Designing a minibinder for an Enterococcus P-II family nitrogen regulator

The site on this Enterococcus P-II family nitrogen regulator posed a mixed chemical problem. Its strands presented backbone groups in need of hydrogen-bond partners, among hydrophobic side chains that favor burial and charged ones that are costly to strip of water. All structures and effects described here were predicted, and none came from a binding measurement.

Target sequence: MEKKVVEILRLTIITSRRKKDRLLSLLTRYNVHILTANYATGTVNANFLEELIGLIPEEEKIMMNCLIKKNQKAEIFQALRQDFHFDQPNTGIAFTAKVDQVIF

Starting binder: MEKLKNILKELFPEAKYVDDDESDKFKTVHYVTLKLIEKTKDRKLFELTVYRAIEDKKTGKIRIDVNKFIVEGKESDLRLN

The two are predicted to dock like this:
């Protein structure tokens, strides 16, 4: 019997601490396995020039590291853009990596 | 996507590629650095920098974001092996 391997990605999401419960609800909807949740403090900036002039407000953040199936990535990212507005500045960041590739 | 990657590699050679994504409106590429900035007996503090290049597919305009986060935790929480 041939089994297909489901590719797993590490998903990292960083957003405002205030959005934690809404984020957990989204992740639960997609049956996402949460690996870690870390407190973070962010200097939020919109572009390279704003960093140079130092006009970057600091805000409390949460960083979630999760495992997702590769075939869920598009749906999850669409939900992040639609419900959390991650396609706009200063809303949050999400990215994936292969499980054995991500070395911070 | 190669155009955005080349821009980020040229501007931020120390950063490492992690992901790209494409929606109906935007192409997006992410690069990161992670730097240990403080180690105490109880906790470590890391600076995670996320470099993001975003191209508006309709206009062709490109925006570059640099987002810096101070993250408290263990190194194992930030890396998978």
């Amino acid at each position: 019997m041939e089994k297909k391997v489901v590719e797993i990605l590490r998903l990292t999401i960083i957003t405002s601490r205030r959005k934690k419960d809404r984020l957990l609800s989204l992740l639960t909807r997609y049956n996402v396995h949460i690996l870690t949740a870390n407190y973070a403090t962010g200097t939020v900036n919109a572009n390279f020039l704003e960093e140079l002039i130092g006009l970057i407000p600091e805000e409390e953040k949460i960083m979630m590291n999760c495992l997702i199936k590769k075939n869920q990535k598009a749906e999850i990212f669409q939900a992040l853009r639609q419900d959390f507005h991650f396609d706009q500045p200063n809303t949050g960041i999400a990215f994936t990596a292969k499980v054995d590739q991500v070395i911070f | 996507m190669e155009k955005l990657k080349n821009i980020l590699k040229e501007l931020f050679p120390e950063a490492k590629y992690v992901d790209d994504d494409e929606s109906d409106k935007f192409k997006t590429v992410h690069y990161v650095t992670l730097k240990l900035i403080e180690k105490t007996k109880d906790r470590k503090l890391f600076e995670l920098t996320v470099y993001r290049a975003i191209e508006d597919k309709k206009t062709g305009k490109i925006r570059i974001d640099v987002n810096k986060f101070i993250v408290e935790g263990k190194e194992s929480d930030l890396r998978l092996n």

The 81-residue binder began with its fourth strand paired against the target's backbone and its first strand lying over target F95. Each design was compared with the parent sequence, meaning the best one up to that point. Substitutions always refer to the binder.

Design 1. Following R63Q, the binder was predicted to bind more weakly. In the fourth strand, R63 had rested against target P89, whereas glutamine found no lasting partner. Arginine's long aliphatic stem probably reached a proline ring that the shorter side chain could not. A new contact between binder L80 and target F95 did not compensate, and the parent sequence stayed.

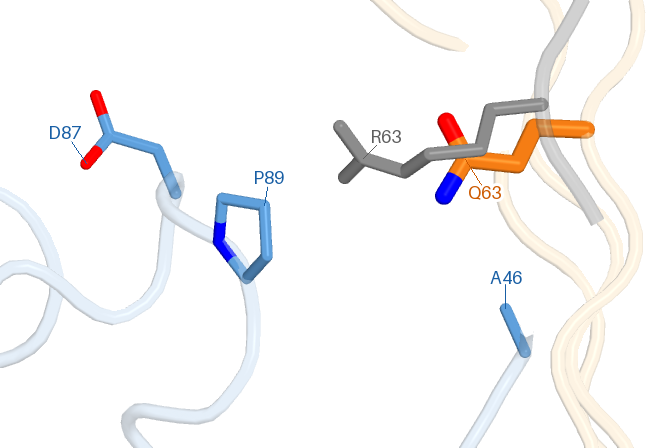
R63Q near target A46, D87 and P89, with the old side chain in gray, the new one in orange and target residues in blue. The close-ups each come from a single predicted structure, whose polar contacts are dashed; the text goes by what most predictions agree on, which may be fewer bonds.

Design 2. For R79K, the computed call was that binding was essentially flat. R79, in the fifth strand, had only grazed target R10, V102, I103 and F104. Lysine kept the positive charge and hydrogen-bonded to target R10 through its backbone, a group any residue carries. The side chain seemed to matter little, and the substitution was not kept.

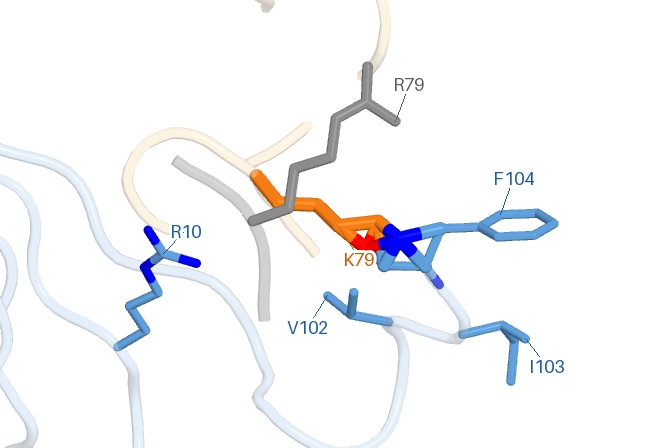
R79K with target R10, V102, I103 and F104.

Design 3. The binder with V32F was expected to bind about as avidly as the parent sequence. V32, in the second strand, had touched target F95 and F104, but the larger ring settled against neither. Binder L80 picked up target F95, and the salt bridge to target K73 passed from binder D19 to D21. These exchanges may have offset the loss, and valine remained.

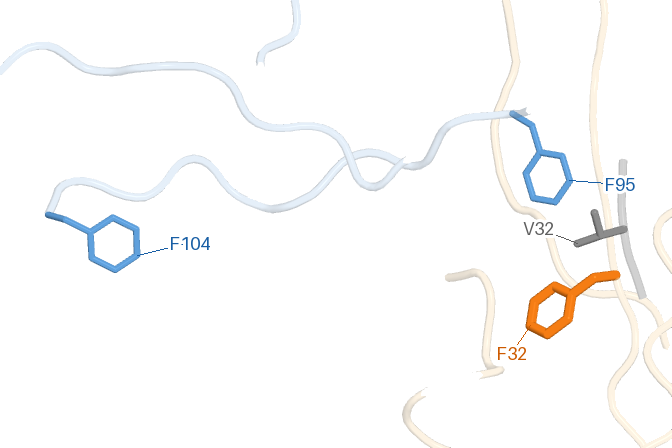
V32F with target F95 and F104.

Design 4. Due to Y17W/F26R/L48N/E72P, the predicted interaction was undermined. No reliable bound arrangement emerged, so the new contacts could not be read. Previously, binder Y17 had brushed target Q101, F26 had lain against target D87, L48 against target F104, and E72 had paired its backbone with target Y39. Proline lacks an amide hydrogen and fits poorly in paired strands, making it a plausible culprit, but no substitution was tested alone. The set was discarded.

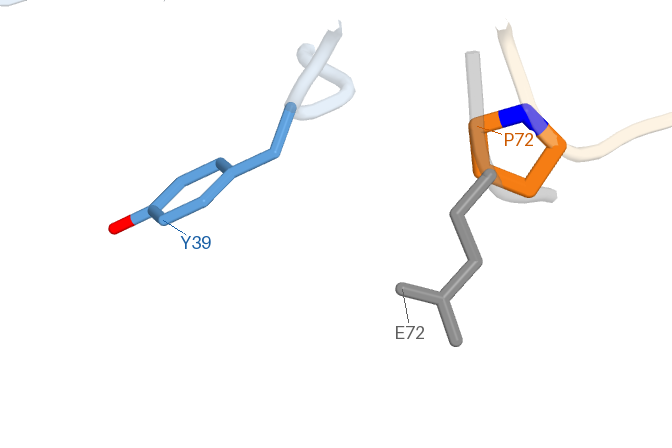
E72P with target Y39.

Design 5. Following R63E, modelled binding was weaker. Like glutamine, glutamate gave up the contact with target P89 and formed nothing in its place. Its charge might also have been unwelcome near target D87, but the neutral replacement had fared poorly too, so lost reach was the simpler inference. Arginine stayed.

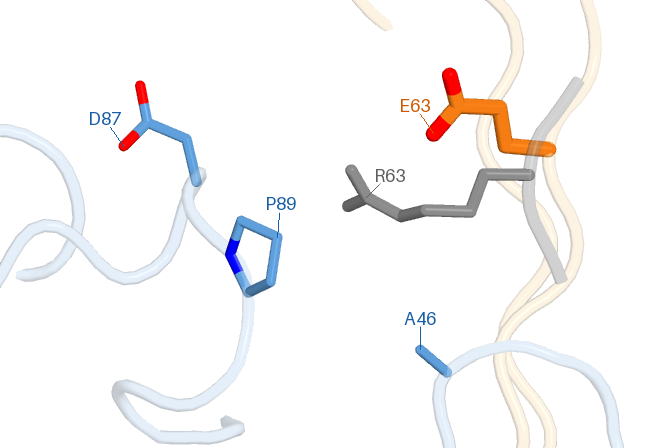
R63E with target A46, D87 and P89.

Design 6. The prediction for D65W was that binding stayed roughly level. This fourth-strand position traded aspartate's contact with target A46 for tryptophan's with target P89, while binder R52 gained target I93. Aromatic rings often sit well on proline, but exchanging one contact for another apparently added little. The parent sequence was unchanged.

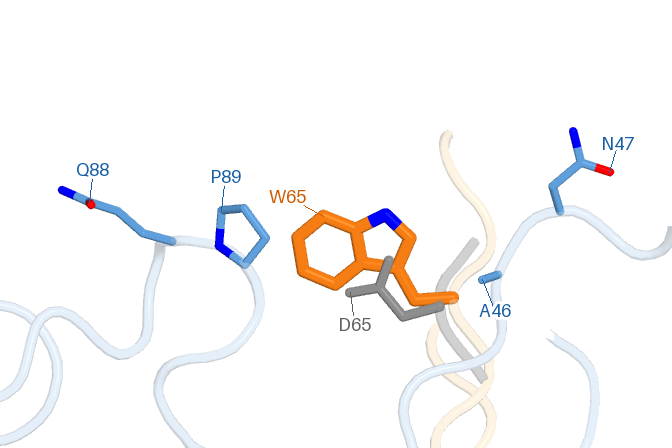
D65W with target A46, N47, Q88 and P89.

Design 7. The binder with V18F/D20L/K68Y/E72Q was expected to bind less avidly than the parent sequence. In the first strand, phenylalanine lost the contact V18 had made with target F95. Tyrosine at 68 touched target A46 instead of E51, giving up a positive charge beside that acid. Binder positions 20, 68 and 72 all kept their backbone hydrogen bonds, and binder Y17 gained bonds to target T96 and A97. Either side-chain loss could have contributed, but they were not separated, and the set was dropped.

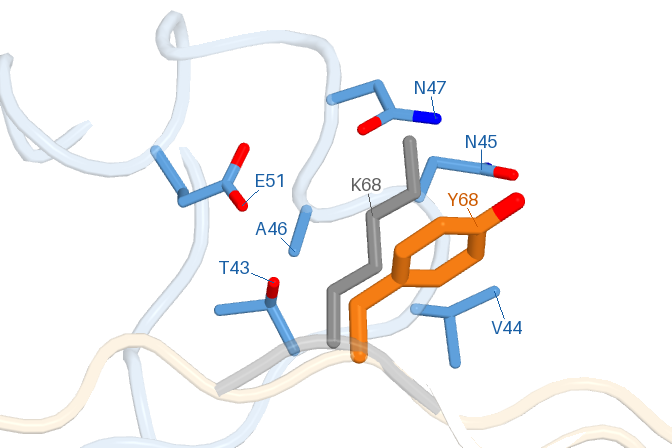
K68Y with target T43, V44, N45, A46, N47 and E51.

Design 8. With D19N, the computed interaction was largely undisturbed. D19, in the first strand, had formed a salt bridge with target K73, hydrogen-bonded to T96 and touched F95. Neutral asparagine retained the bond to the target's T96 backbone and lay against T96 and A97. Binder D21 left target F77 and R81 to take over K73, which may have cushioned the missing charge. The substitution was not adopted.

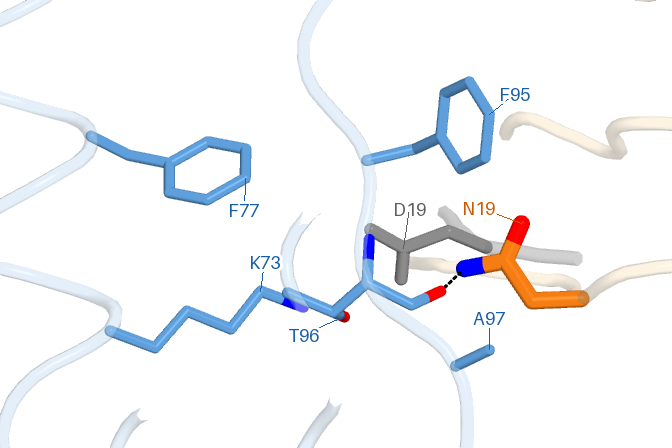
D19N with target K73, F77, F95, T96 and A97.

Design 9. Following E72D, the binder was predicted to bind more strongly. The shorter acid made the same backbone hydrogen bonds from the fourth strand to target N38 and Y39. Elsewhere, binder Y17 and V32 gained target Q101 and I103, while binder D77 lost target R10 and T36, and binder L78 lost target M63. The contacts offered no clear explanation for the gain. This became the parent sequence.

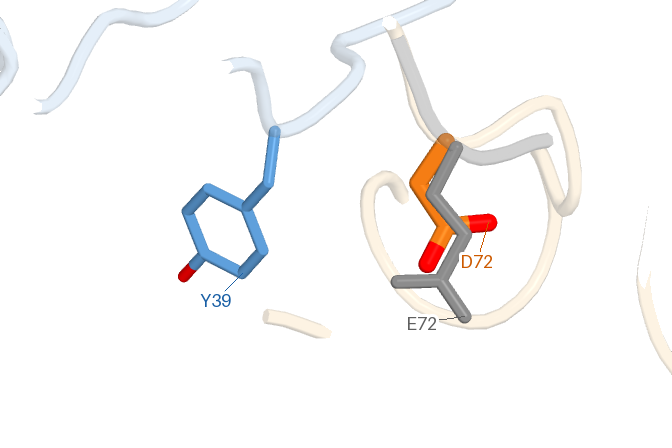
E72D with target Y39.

Design 10. For D77I, the computed call was that binding went up. D77, in the fifth strand, had by now no persistent partner. Isoleucine lay against target A37 and Y39 and paired its backbone with A37, while binder R52 gained target I93. A hydrophobic, beta-branched residue favors strand geometry and probably suited this surface better than an unpaired charge. It was carried forward.

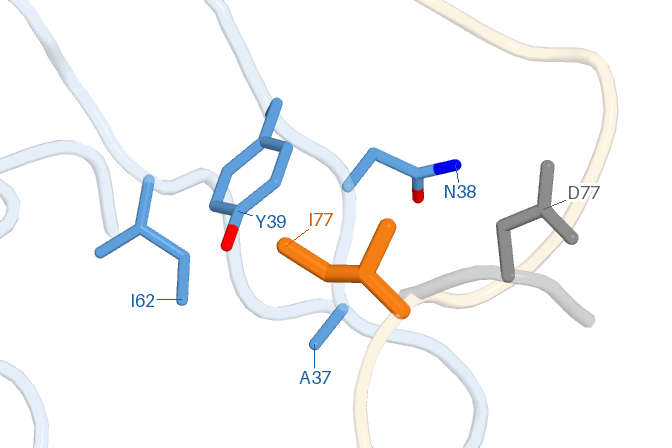
D77I with target A37, N38, Y39 and I62, the old binder laid onto the new pose.

Design 11. The binder with V71I was expected to bind more avidly than the parent sequence. Both side chains touched target M63 from the fourth strand, but isoleucine met target N38 in place of A40. Its extra carbon may have filled this spot better. The neighboring segment also shifted: binder S76 took over the backbone pairing with target A37 from I77, which lost target Y39, while binder D72 gained Y39 and binder E75 gained target T36. V71I was kept.

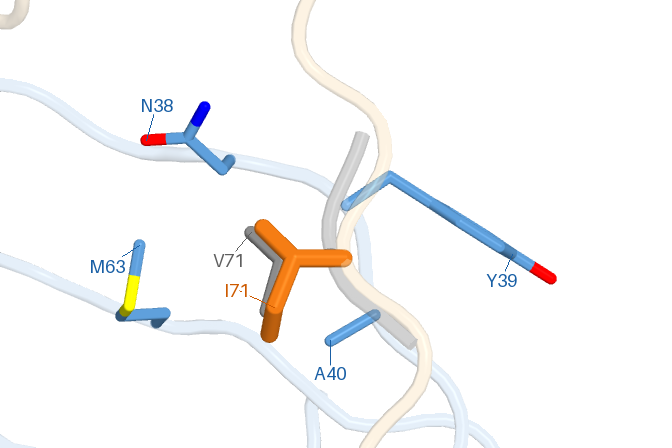
V71I with target N38, Y39, A40 and M63.

Design 12. Due to F26I/H30V/N67W/S76E, the predicted interaction was reinforced. In the fourth strand, N67 had touched target I93, whereas tryptophan spread across target V44, N90, T91 and G92, as a broad ring can over a loop. In the second strand, isoleucine gave the by then idle position 26 a contact with target R81, and valine at 30 kept target F95 but lost histidine's hydrogen bond to A94. Glutamate at 76 preserved the pairing with target A37. Binder R52 also gained hydrogen bonds to the target backbone at F86, Q88 and G92. Better coverage of this loop was a plausible cause, though no substitution could be credited individually. All were carried forward.

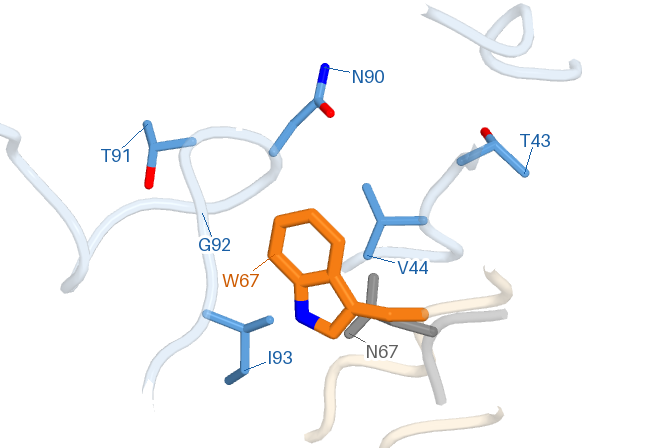
N67W with target T43, V44, N90, T91, G92 and I93.

Design 13. Following L80I, modelled binding was about as strong as before. Leucine, in a loop near the binder's end, had come to lie against target L24 and H33 and to pair its backbone with H33. Its isomer kept these contacts and added target V32, but binder L78 lost target L24. Similar hydrophobic volume apparently served equally well, and leucine remained.

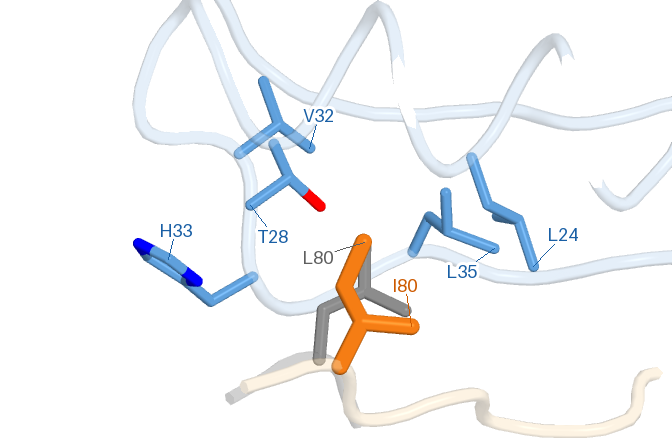
L80I with target L24, T28, V32, H33 and L35.

Design 14. The prediction for D20E/D21Y/V50L/D72I was that binding went down. Tyrosine at 21 still touched target F77 but could not form aspartate's salt bridge with target R81. Isoleucine at 72 kept its pairing with target Y39 and gained A40, but lost the hydrogen bond to N38. Glutamate at 20 held its backbone bond to target K73, and leucine at 50 reached target F95 as binder V30 left it. The lost polar contacts may have outweighed the added hydrophobic ones, although the cause was not isolated. The parent sequence stood.

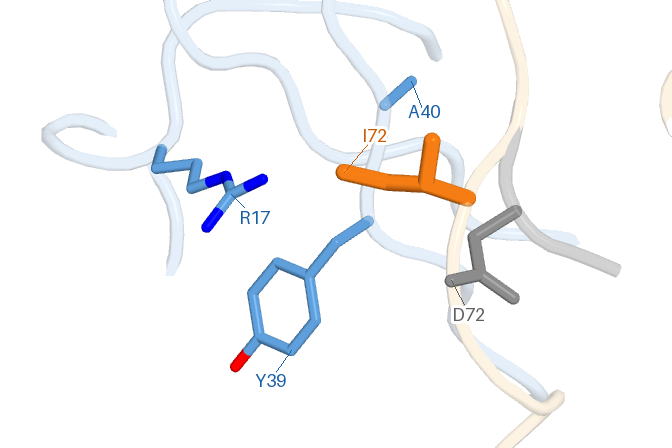
D72I with target R17, Y39 and A40.

Design 15. The binder with F12I was expected to bind about as avidly as the parent sequence. F12, in a loop, had met target F48, and the smaller isoleucine did not. Binder D65 and W67 gained target P89, while binder R52 lost its bonds to target Q88 and G92. The aromatic contact appeared dispensable, perhaps because binder I64 and V66 also covered target F48. F12I was not kept.

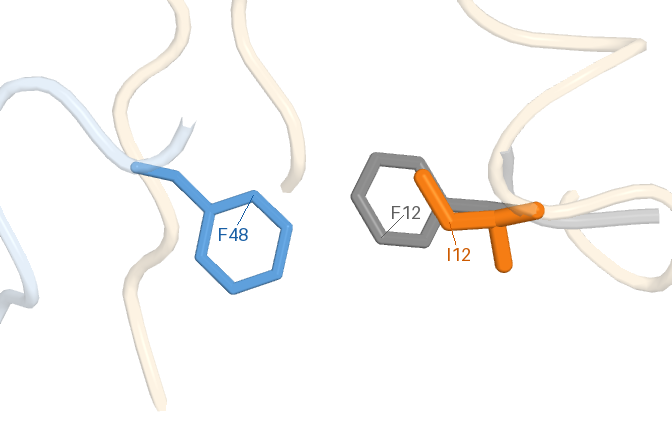
F12I with target F48.

Design 16. With E75R, the computed interaction was essentially undisturbed. E75, in the loop before the fifth strand, had touched target T36, while arginine placed a like charge near target R10. Water may have screened the expected repulsion. The contacts of binder R52, D65 and W67 shifted just as they had with F12I, suggesting a loosely defined region of the model. Glutamate stayed.

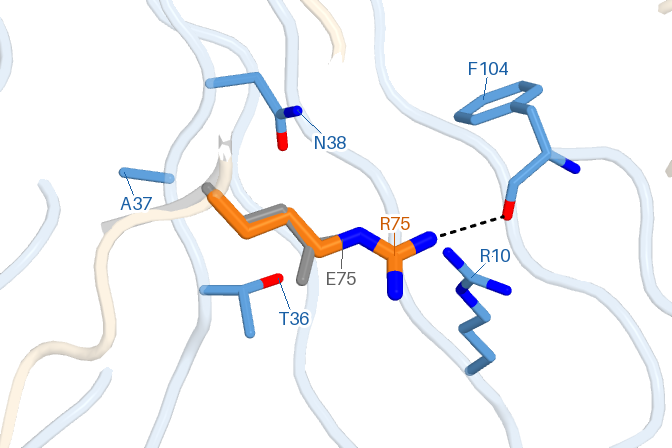
E75R with target R10, T36, A37, N38 and F104.

The best binder overall was design 12, carrying F26I/H30V/N67W/V71I/E72D/S76E/D77I. It was predicted to bind far better than the starting binder, with a confidently modelled interface.

Final binder: MEKLKNILKELFPEAKYVDDDESDKIKTVVYVTLKLIEKTKDRKLFELTVYRAIEDKKTGKIRIDVWKFIIDGKEEILRLN

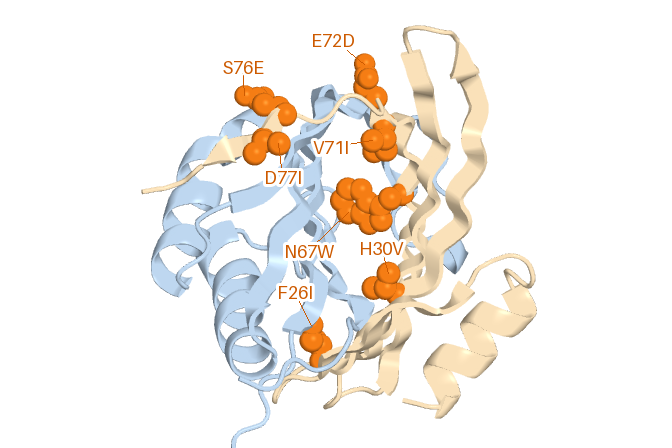
The final complex, with the target in pale blue, the binder in pale orange and side chains that differ from the start as orange spheres.

The predictions favored a binder that paired its backbone along the target's edge, using binder positions 64 to 72 against target F48 to N38, and 76, 78 and 80 against target A37, L35 and H33. Along this stretch they favored arginine at binder 63 beside target P89, isoleucine at 71 against target M63, and aspartate at 72. Isoleucine also beat aspartate at binder 77, although its direct contacts did not persist. Binder F69 against target I14 and I93, and L78 against target L24 and L35, supplied hydrophobic contact but were never varied.

Away from that edge, the favored model placed binder W67 and R52 on the target loop around G92, small hydrophobic residues at binder 18, 30 and 50 over target F95 and I93, and acids at binder 19 and 21 facing target K73 and R81. These features were not individually shown to be necessary, and asparagine was tolerated at 19. The predictions argued against glutamine or glutamate at binder 63. Less firmly, since these came in groups, they argued against proline in the paired strand, a bulky ring at binder 18 and removing the acid at binder 21.